The target is a TIGR03943 family putative permease subunit from Bacillaceae, possibly a single domain of it: KGKKEFVTKENINLKDDDVLKGMEKIDNYPGEFTGKKLSFKGFVFRDDSSKKEQYFLFRFGIIHCVADSGVYGMLVKKPEGVEWKNDDWIQIEGEISTEFYQPFHANIPVLEVTKWNKVEQPKEQYVFRGAD

The starting binder is an antibody Fv with these heavy and light chains: VH: DVQLQESGPSLVKPSQTLSLTCSVTGDFARLLNLSWIRKFPGNRLEYMGYVDPLDVTYYNPSLKSRISITRDTSKNQYYLDLNSVTTEDTATYYCANFRGEYWGQGTLVTVSA VL: DIVLTQSPATLSVTPGNSVSLSCRASQSVSSALHWYQQKSHESPRLLIKAASTRLSGIPSRFSGSGSGTDFTLSINSVETEDFGMYFCQQLYSLPLTFGGGTKLEIK

Predicted complex (target, then binder):
């Protein structure tokens, strides 16, 4: 169950009502999503503490209540010649791949960016997970 | 990983404001939901409130007219102010992430004339 | 406020024996219940999250069970380093609340 949702699509456009569920599926079944086109919006988080500058695109999400809130998103490969600042909000599109991420000691999904544009910060930044 | 450390005065006089700082280091530090908790003599723990990454605050209703929780993300510091203290506010004060995975070492604050 | 009642208040045990600590909530907290250990002059240490999930680095002799209103922390074959206070905390609704604690001491 759940695995089949999104997996049959070649183009996945996550919106506020399904971005948490979509990220969950991608994290749980990364091999099934490799090569698929993904689009979603989030805020930029740049990790300045590592030798290799790394970028994530995140949403703040809630599963049931504040106790299960957190960040949900993906490591992204920023296009060359582009300047992304922490907390910029962007709409992103790219191809899902996987790569080994040493801080987690695991293979994780990565978005190979093909298209992006800056967007305004949403009035409501928290998103909720939908039903299965 | 994340490390938290409380700092501030250990002695405060009645009617004054108790002000404490929580300094945070580590991975994703500015994305914490940062809470303050205190432990009274006699081992009673009280959840005081939090500030989240969007500067949304929650204060325990038992304290809401006296408490303020703020942060400075450029310094990765979080602040607790508790106004109009009495001897009943004598406690060990902790900062912790909301889920309780990371706690500071705690700082004992005594309220005494 | 959701009240958490821990029993017994004090539990005396000989090392090597097993114990169970109780936490009862005044209303259902589903599985949103944490267990902490706190030794003298130390900060609380999260042992079990969400009623039954042991955190990494916590010895396998600790386990949690229950849901709704009745929760149990079990310690198989208590070791000398296990003595101290144990608190439950509900994270189901605000304000978050703690139980009054159980002191585990050497018999």
């Amino acid at each position: 169950k759940g695995k089949k949702e999104f997996v049959t699509k070649e183009n996945i456009n996550l919106k506020d009502d399904d971005v948490l569920k979509g990220m969950e599926k991608i994290d749980n079944y990364p091999g099934e999503f490799t090569g698929k086109k993904l689009s979603f919006k989030g805020f930029v988080f740049r990790d300045d503490s590592s030798k290799k500058e790394q970028y994530f695109l995140f949403r703040f999400g809630i599963i049931h209540c504040v106790a299960d809130s957190g960040v949900y998103g993906m490591l992204v490969k920023k296009p060359e010649g582009v300047e992304w600042k922490n907390d910029d909000w962007i709409q992103i599109e790219g191809e899902i791949s996987t790569e080994f991420y040493q801080p987690f000691h695991a293979n994780i999904p990565v978005l190979e960016v093909t298209k992006w544009n800056k967007v305004e910060q949403p009035k409501e930044q928290y998103v909720f997970r939908g039903a299965d | 990983d994340v490390q938290l450390q409380e700092s501030g005065p250990s002695l405060v006089k009645p009617s004054q404001t108790l002000s404490l700082t929580c300094s945070v280091t580590g991975d994703f530090a500015r994305l914490l939901n940062l809470s303050w908790i205190r432990k009274f003599p006699g081992n009673r723990l009280e959840y005081m409130g939090y500030v989240d990454p969007l500067d949304v605050t929650y204060y325990n209703p038992s304290l809401k007219s006296r408490i303020s929780i703020t942060r400075d993300t450029s310094k990765n510091q979080y602040y607790l102010d508790l106004n109009s203290v009495t001897t009943e506010d004598t406690a060990t004060y902790y900062c912790a992430n909301f889920r309780g995975e990371y706690w500071g070492q705690g700082t004992l604050v005594t309220v005494s004339a | 406020d959701i009240v958490l009642t821990q029993s017994p208040a004090t539990l005396s045990v000989t090392p090597g024996n097993s114990v169970s600590l109780s936490c009862r909530a005044s209303q259902s907290v589903s599985s949103a219940l944490h267990w902490y250990q706190q030794k003298s002059h130390e900060s609380p240490r999260l042992l079990i999250k969400a009623a039954s999930t042991r955190l990494s680095g916590i010895p396998s002799r600790f386990s949690g069970s229950g849901s709704g209103t009745d929760f149990t922390l079990s310690i198989n074959s208590v070791e000398t380093e296990d003595f101290g206070m144990y608190f439950c905390q509900q994270l189901y609704s605000l304000p978050l609340t703690f139980g009054g604690g159980t002191k585990l001491e050497i018999k």

The site has two parts. One is a hydrophobic strand surface of Phe43, Phe45, Phe56, Phe58, Phe60 and Val71. The other is a loop running from His64 to Ser69. Numbering is sequential along each chain and follows no antibody scheme.

At the start, heavy-chain Phe28 and Leu31 cover the strands, while Arg30 pairs with the target's Asp87. Heavy-chain Pro53 and Leu54 lie against target Phe60, and Asp52 hydrogen-bonds to target Tyr126. Heavy-chain Phe98 and Arg99 and light-chain Leu91 meet the loop.

All structures and outcomes here are computer predictions, and none has been measured. Each mutant is made from, and compared with, the best design so far, called the incumbent.

## Light-chain L91K

With L91K in CDR-L3, predicted binding is on par with the incumbent. Leu91 rests against the target's Ala67, whereas the flexible, charged lysine finds no lasting partner. That small hydrophobic contact seems to be worth little at this stage, and leucine stays.

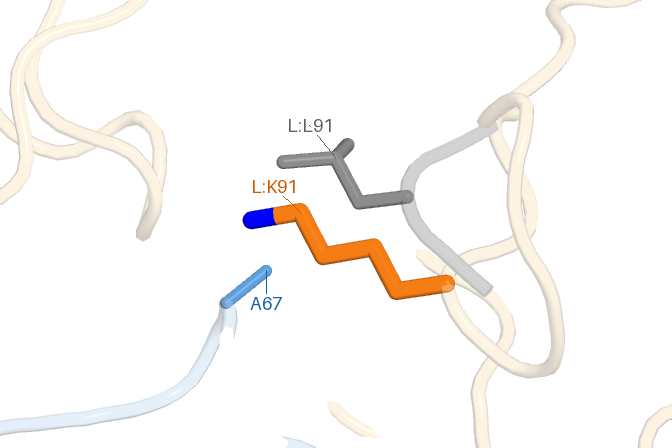
Light-chain L91K beside target Ala67, with the old side chain in gray, the new one in orange and target residues in blue. Only one of the repeated predictions is pictured each time, with dashes for its possible hydrogen bonds; only those that persist from model to model count as bonds in the text.

## Light-chain L91R

The complex bearing L91R is predicted to be about as tight as the incumbent's. Its placement is uncertain, however, so we cannot say what replaces leucine's contact with target Ala67. Neither positive side chain offers an evident advantage here, and Leu91 is kept.

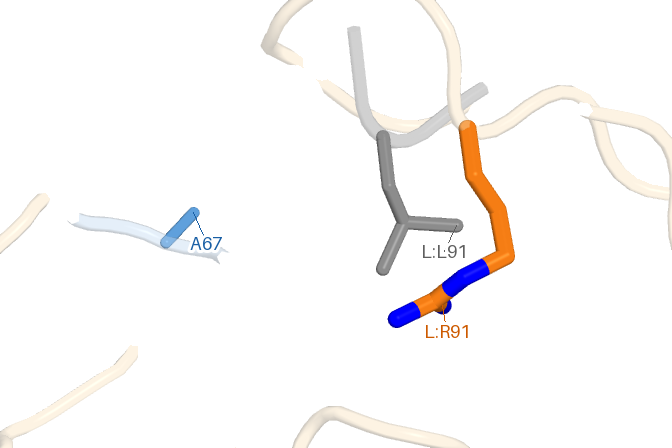
Light-chain L91R near target Ala67.

## Light-chain Y92E

In this binder, Y92E boosts predicted binding. Tyr92, in CDR-L3, only grazes the target's Cys65, and glutamate makes no consistent contact with the target. Replacing an underused aromatic ring with an acid may suit the surroundings, but the contacts do not explain the gain. This mutant becomes the incumbent.

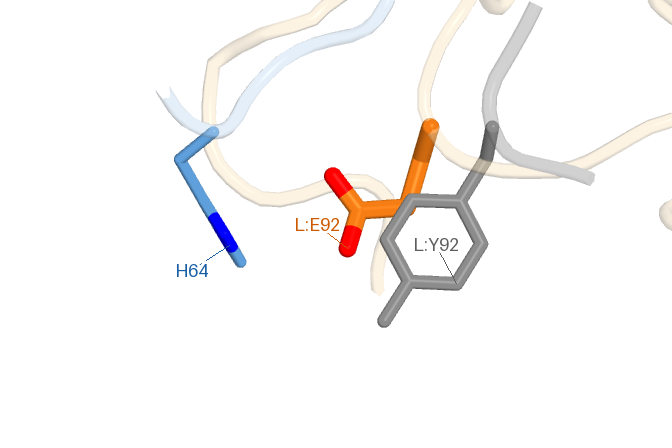
Light-chain Y92E near target His64.

## Heavy-chain N33P and L34W

Applied together, the CDR-H1 swaps N33P and L34W are predicted to favor binding. Asn33 just brushes the target's Ser69, while proline settles against Ala67, a natural pairing of small nonpolar side chains. Position 34 has no stable target contact as either leucine or tryptophan. Elsewhere, heavy-chain Arg99 gains a salt bridge to target Asp68.

This comparison alone cannot divide the credit between the two swaps. Both are carried forward.

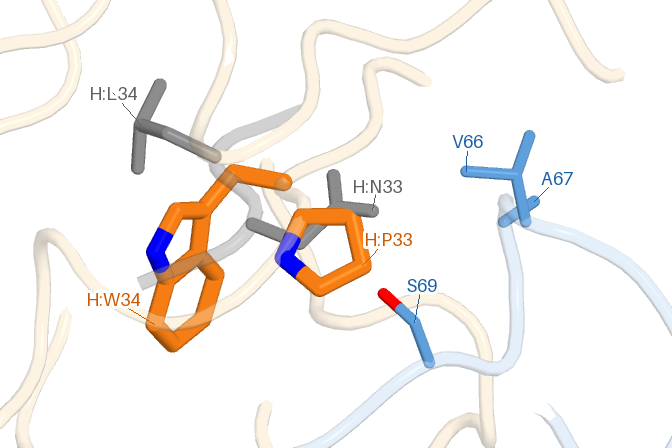
Heavy-chain N33P and L34W with target Val66, Ala67 and Ser69.

## Heavy-chain T57P

The modelled fit to the target is better with T57P than in the incumbent. Neither threonine nor proline at this CDR-H2 position keeps in touch with the target, so direct contacts offer no explanation. Proline restricts the backbone and might steady the neighboring residues that do bind. Pro57 joins the incumbent.

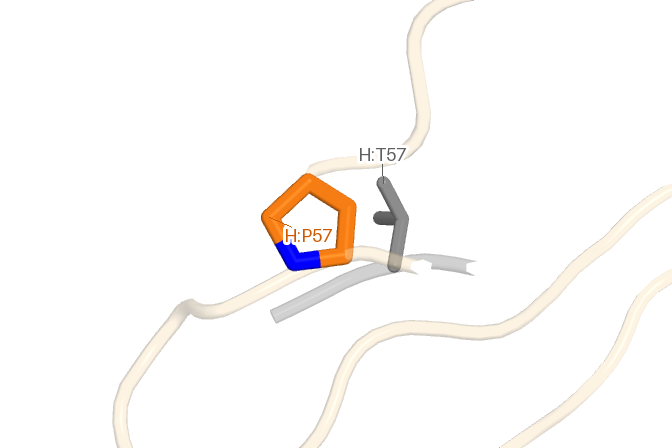
Heavy-chain T57P, with no target residue close enough to be drawn.

## Heavy-chain F28L and R30Y

According to the prediction, F28L with R30Y makes the binder far worse at holding the target. In the incumbent's CDR-H1, Phe28 nestles among target Phe45, Phe56, Phe58 and Phe104, while Arg30 lies against Phe45 and forms a salt bridge with Asp87.

The mutant cannot be placed reliably. Leucine offers less surface to the aromatic cluster and tyrosine lacks the charge to pair with Asp87, so either swap, or both, could be responsible. The pair is dropped.

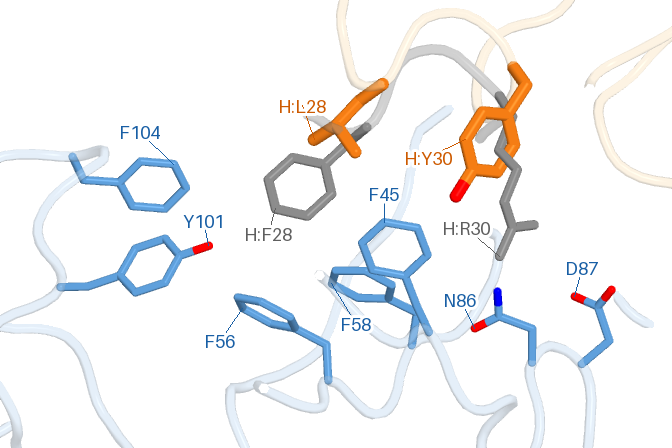
Heavy-chain F28L and R30Y with target Phe45, Phe56, Phe58, Asp87 and Phe104.

## Heavy-chain P53F

With P53F in CDR-H2, the binder is predicted to be far looser than the incumbent. Pro53 sits against the target's Phe60, and the mutant yields no dependable binding position. An aromatic partner for Phe60 sounds attractive, but the larger ring may not fit, and the loop may need proline's rigidity. Pro53 remains.

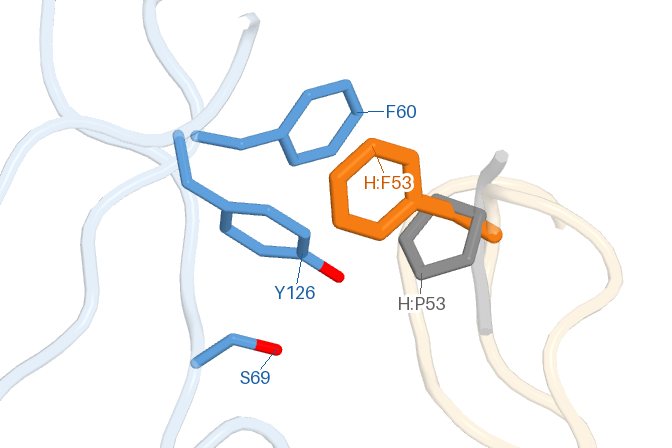
Heavy-chain P53F with target Phe60, Ser69 and Tyr126.

## Heavy-chain P33N

The complex bearing P33N is predicted to be looser than the incumbent's. Asparagine trades proline's packing against target Ala67 for hydrogen bonds to the backbone of Val66 and Ala67. Meanwhile, heavy-chain Asp52 stops packing against target Val66, and heavy-chain Arg99 against Asp68.

Because heavy-chain Trp34 is still present, this reversion isolates a benefit from Pro33, which is retained. New hydrogen bonds need not pay for lost packing, since polar groups must give up water to form them.

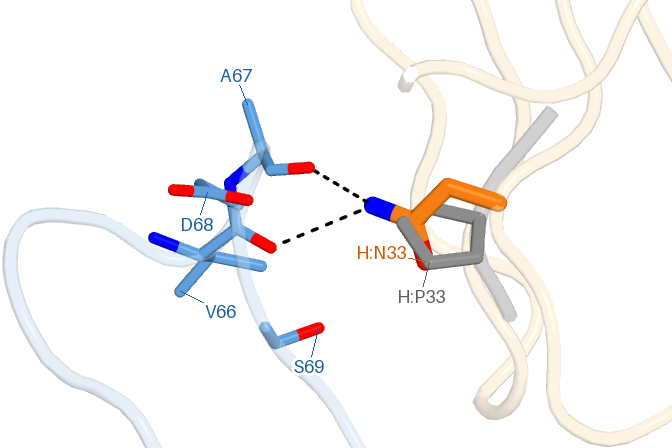
Heavy-chain P33N with target Val66, Ala67, Asp68 and Ser69.

## Heavy-chain R99S

In CDR-H3, R99S strengthens predicted binding. Arg99 lies against the target's Asp68 and forms a salt bridge with it. Serine gives up that charge pair but still touches Asp68, and it hydrogen-bonds to the backbone of Ser69.

Heavy-chain Asp52 loses contact with target Val66, but light-chain Ala32, Leu91 and Leu94 now reach target His64, Asp68 and Cys65, respectively. The shorter side chain plausibly lets the target loop settle closer to the light chain. This mutant is the new incumbent.

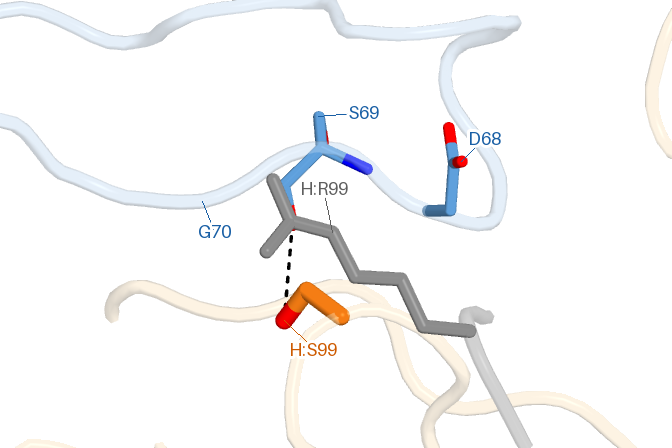
Heavy-chain R99S with target Asp68, Ser69 and Gly70, the old binder laid onto the new pose.

## Heavy-chain S99G

Applied to the incumbent, S99G strongly disfavors binding in the prediction. Glycine keeps neither serine's contact with target Asp68 nor its hydrogen bond to the Ser69 backbone, and light-chain Leu94 parts from target Cys65. Smallness alone is apparently not enough: glycine has no side chain to offer and may also make CDR-H3 too flexible. Ser99 stays.

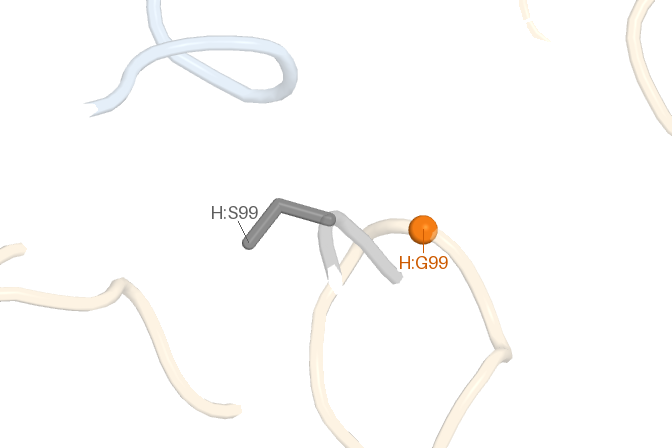
Heavy-chain S99G, the old binder laid onto the new pose, with no target residue close enough to be drawn.

## Light-chain A32V

The modelled fit is worse with A32V than in the incumbent. Ala32, in CDR-L1, touches the target's His64, but valine holds no contact despite being larger. Light-chain Leu94 and Leu96 also lose target Cys65 and Ala67, respectively. The branched side chain may nudge the light chain away from the loop, and alanine is kept.

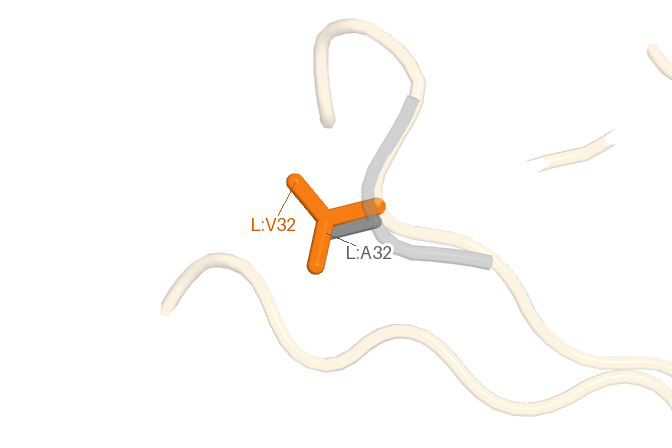
Light-chain A32V, the old binder laid onto the new pose, with no target residue close enough to be drawn.

## Heavy-chain L31P

According to the prediction, L31P leaves the binder much less able to hold the target. Leu31 reaches from CDR-H1 into the middle of the hydrophobic surface, meeting target Phe43, Phe45, Phe58, Phe60 and Val71. No trustworthy arrangement emerges for the mutant. Proline is probably too short to fill this space and may distort the backbone as well, so the swap is discarded.

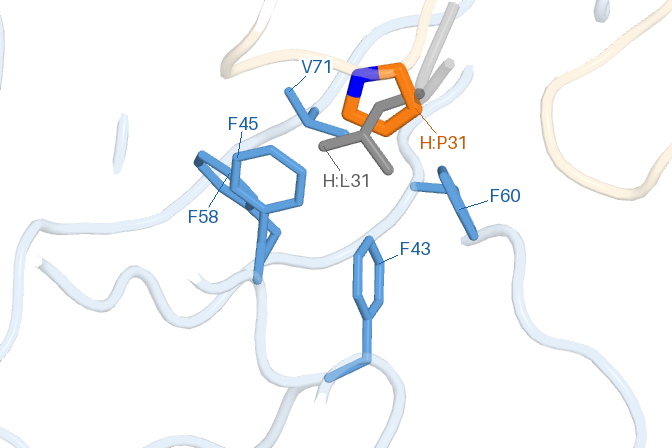
Heavy-chain L31P with target Phe43, Phe45, Phe58, Phe60 and Val71, the mutant laid onto the earlier design's pose.

## Heavy-chain S99K

With S99K, predicted binding is far weaker than the incumbent's. Like serine, lysine touches target Asp68 and hydrogen-bonds to the Ser69 backbone, so the differences lie nearby. Heavy-chain Pro33 loses target Ala67, and heavy-chain Tyr50 loses both Val66 and Ala67. In exchange, heavy-chain Phe98 picks up Val66 and light-chain Leu91 picks up Ala67.

The long side chain seems to shift how the loop is seated, and it gains no salt bridge of the kind arginine made. Serine is retained.

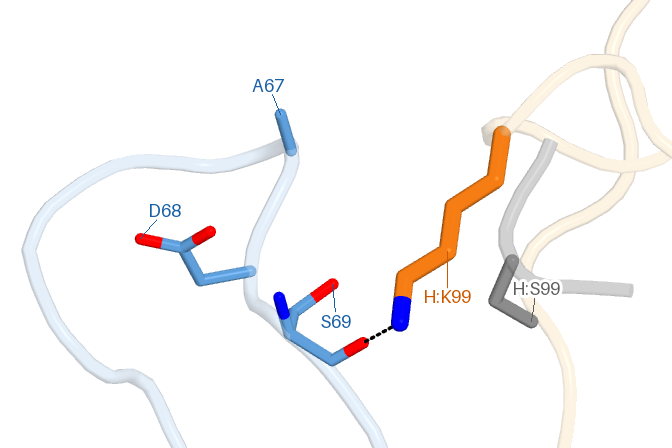
Heavy-chain S99K with target Ala67, Asp68 and Ser69, the old binder laid onto the new pose.

## Heavy-chain F98L and S99Y

The complex bearing F98L and S99Y is predicted to be far looser than the incumbent's. In CDR-H3, Phe98 covers target Ala67 and Asp68, whereas leucine meets Val66 and Ala67. Tyr99 lies against Ala67 and Asp68 but lacks serine's hydrogen bond to Ser69.

Heavy-chain Pro33 and Tyr50 lose target Ala67, and light-chain Ala32 loses His64. A new hydrogen bond from heavy-chain Arg30 to target Asn86 and a light-chain Leu91 contact with Ala67 evidently do not compensate. Crowding by tyrosine is plausible, but the leucine could also be at fault. Neither swap is kept.

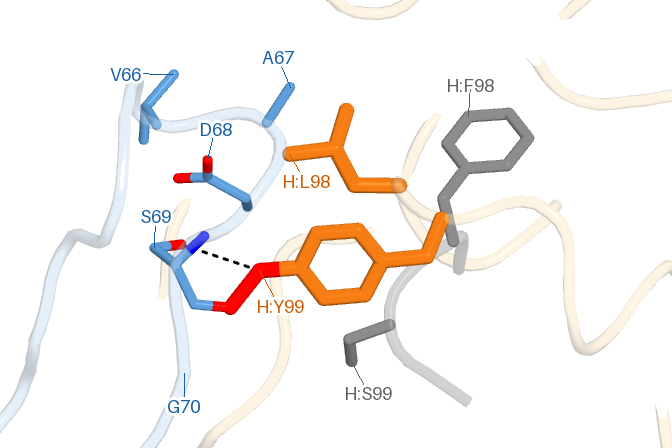
Heavy-chain F98L and S99Y with target Val66 through Gly70, the old binder laid onto the new pose.

## Heavy-chain P53T and F98R

Together, P53T and F98R sharply reduce predicted binding. In the incumbent, Pro53 meets target Phe60 and Phe98 meets Ala67 and Asp68; for the mutant, no placement is convincing. Both swaps put a polar side chain where a nonpolar one packed, in separate parts of the site, and their effects cannot be told apart. The incumbent stands.

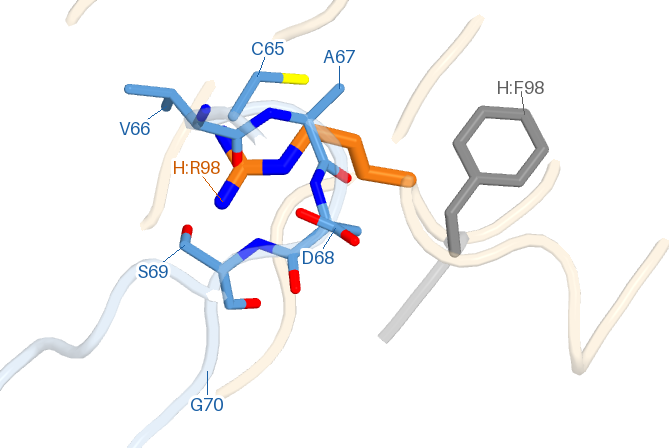
Heavy-chain F98R with target Cys65 through Gly70, the mutant laid onto the earlier design's pose.

## What the target wants

The best design carries light-chain Y92E and heavy-chain N33P, L34W, T57P and R99S. It is predicted to bind far better than the starting Fv, with a confidently modelled interface.

Its sequences are: VH: DVQLQESGPSLVKPSQTLSLTCSVTGDFARLLPWSWIRKFPGNRLEYMGYVDPLDVPYYNPSLKSRISITRDTSKNQYYLDLNSVTTEDTATYYCANFSGEYWGQGTLVTVSA VL: DIVLTQSPATLSVTPGNSVSLSCRASQSVSSALHWYQQKSHESPRLLIKAASTRLSGIPSRFSGSGSGTDFTLSINSVETEDFGMYFCQQLESLPLTFGGGTKLEIK

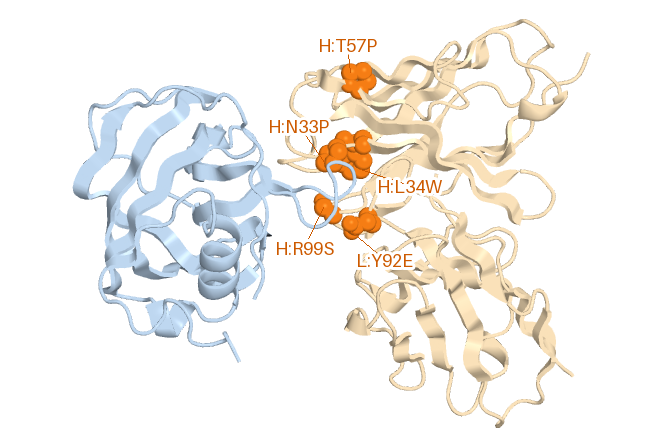
The whole final complex, with the target in pale blue, the binder in pale orange and side chains that differ from the start as orange spheres.

On the target's strands, the predictions favor hydrophobic coverage: heavy-chain Leu31 in the middle, Phe28 in the aromatic cluster and compact Pro53 against Phe60. Heavy-chain Arg30 supplies a positive partner for target Asp87, although it and Phe28 were only changed together.

At the target's His64 to Ser69 loop, they favor small, close-fitting side chains: heavy-chain Pro33 against Ala67, heavy-chain Ser99 bonding to the Ser69 backbone and light-chain Ala32 beside His64. Heavy-chain Tyr50 and Phe98 and light-chain Leu91, Leu94 and Leu96 pack around the same loop. Light-chain Glu92 and heavy-chain Pro57 are favored without steady target contact, while the contribution of heavy-chain Trp34 remains unknown.

The predictions argue against heavy-chain proline at 31, phenylalanine at 53, asparagine at 33 and glycine or lysine at 99, and against light-chain valine at 32. Near this loop, they favor preserving the fit of both chains over adding a salt bridge or hydrogen bond at its expense.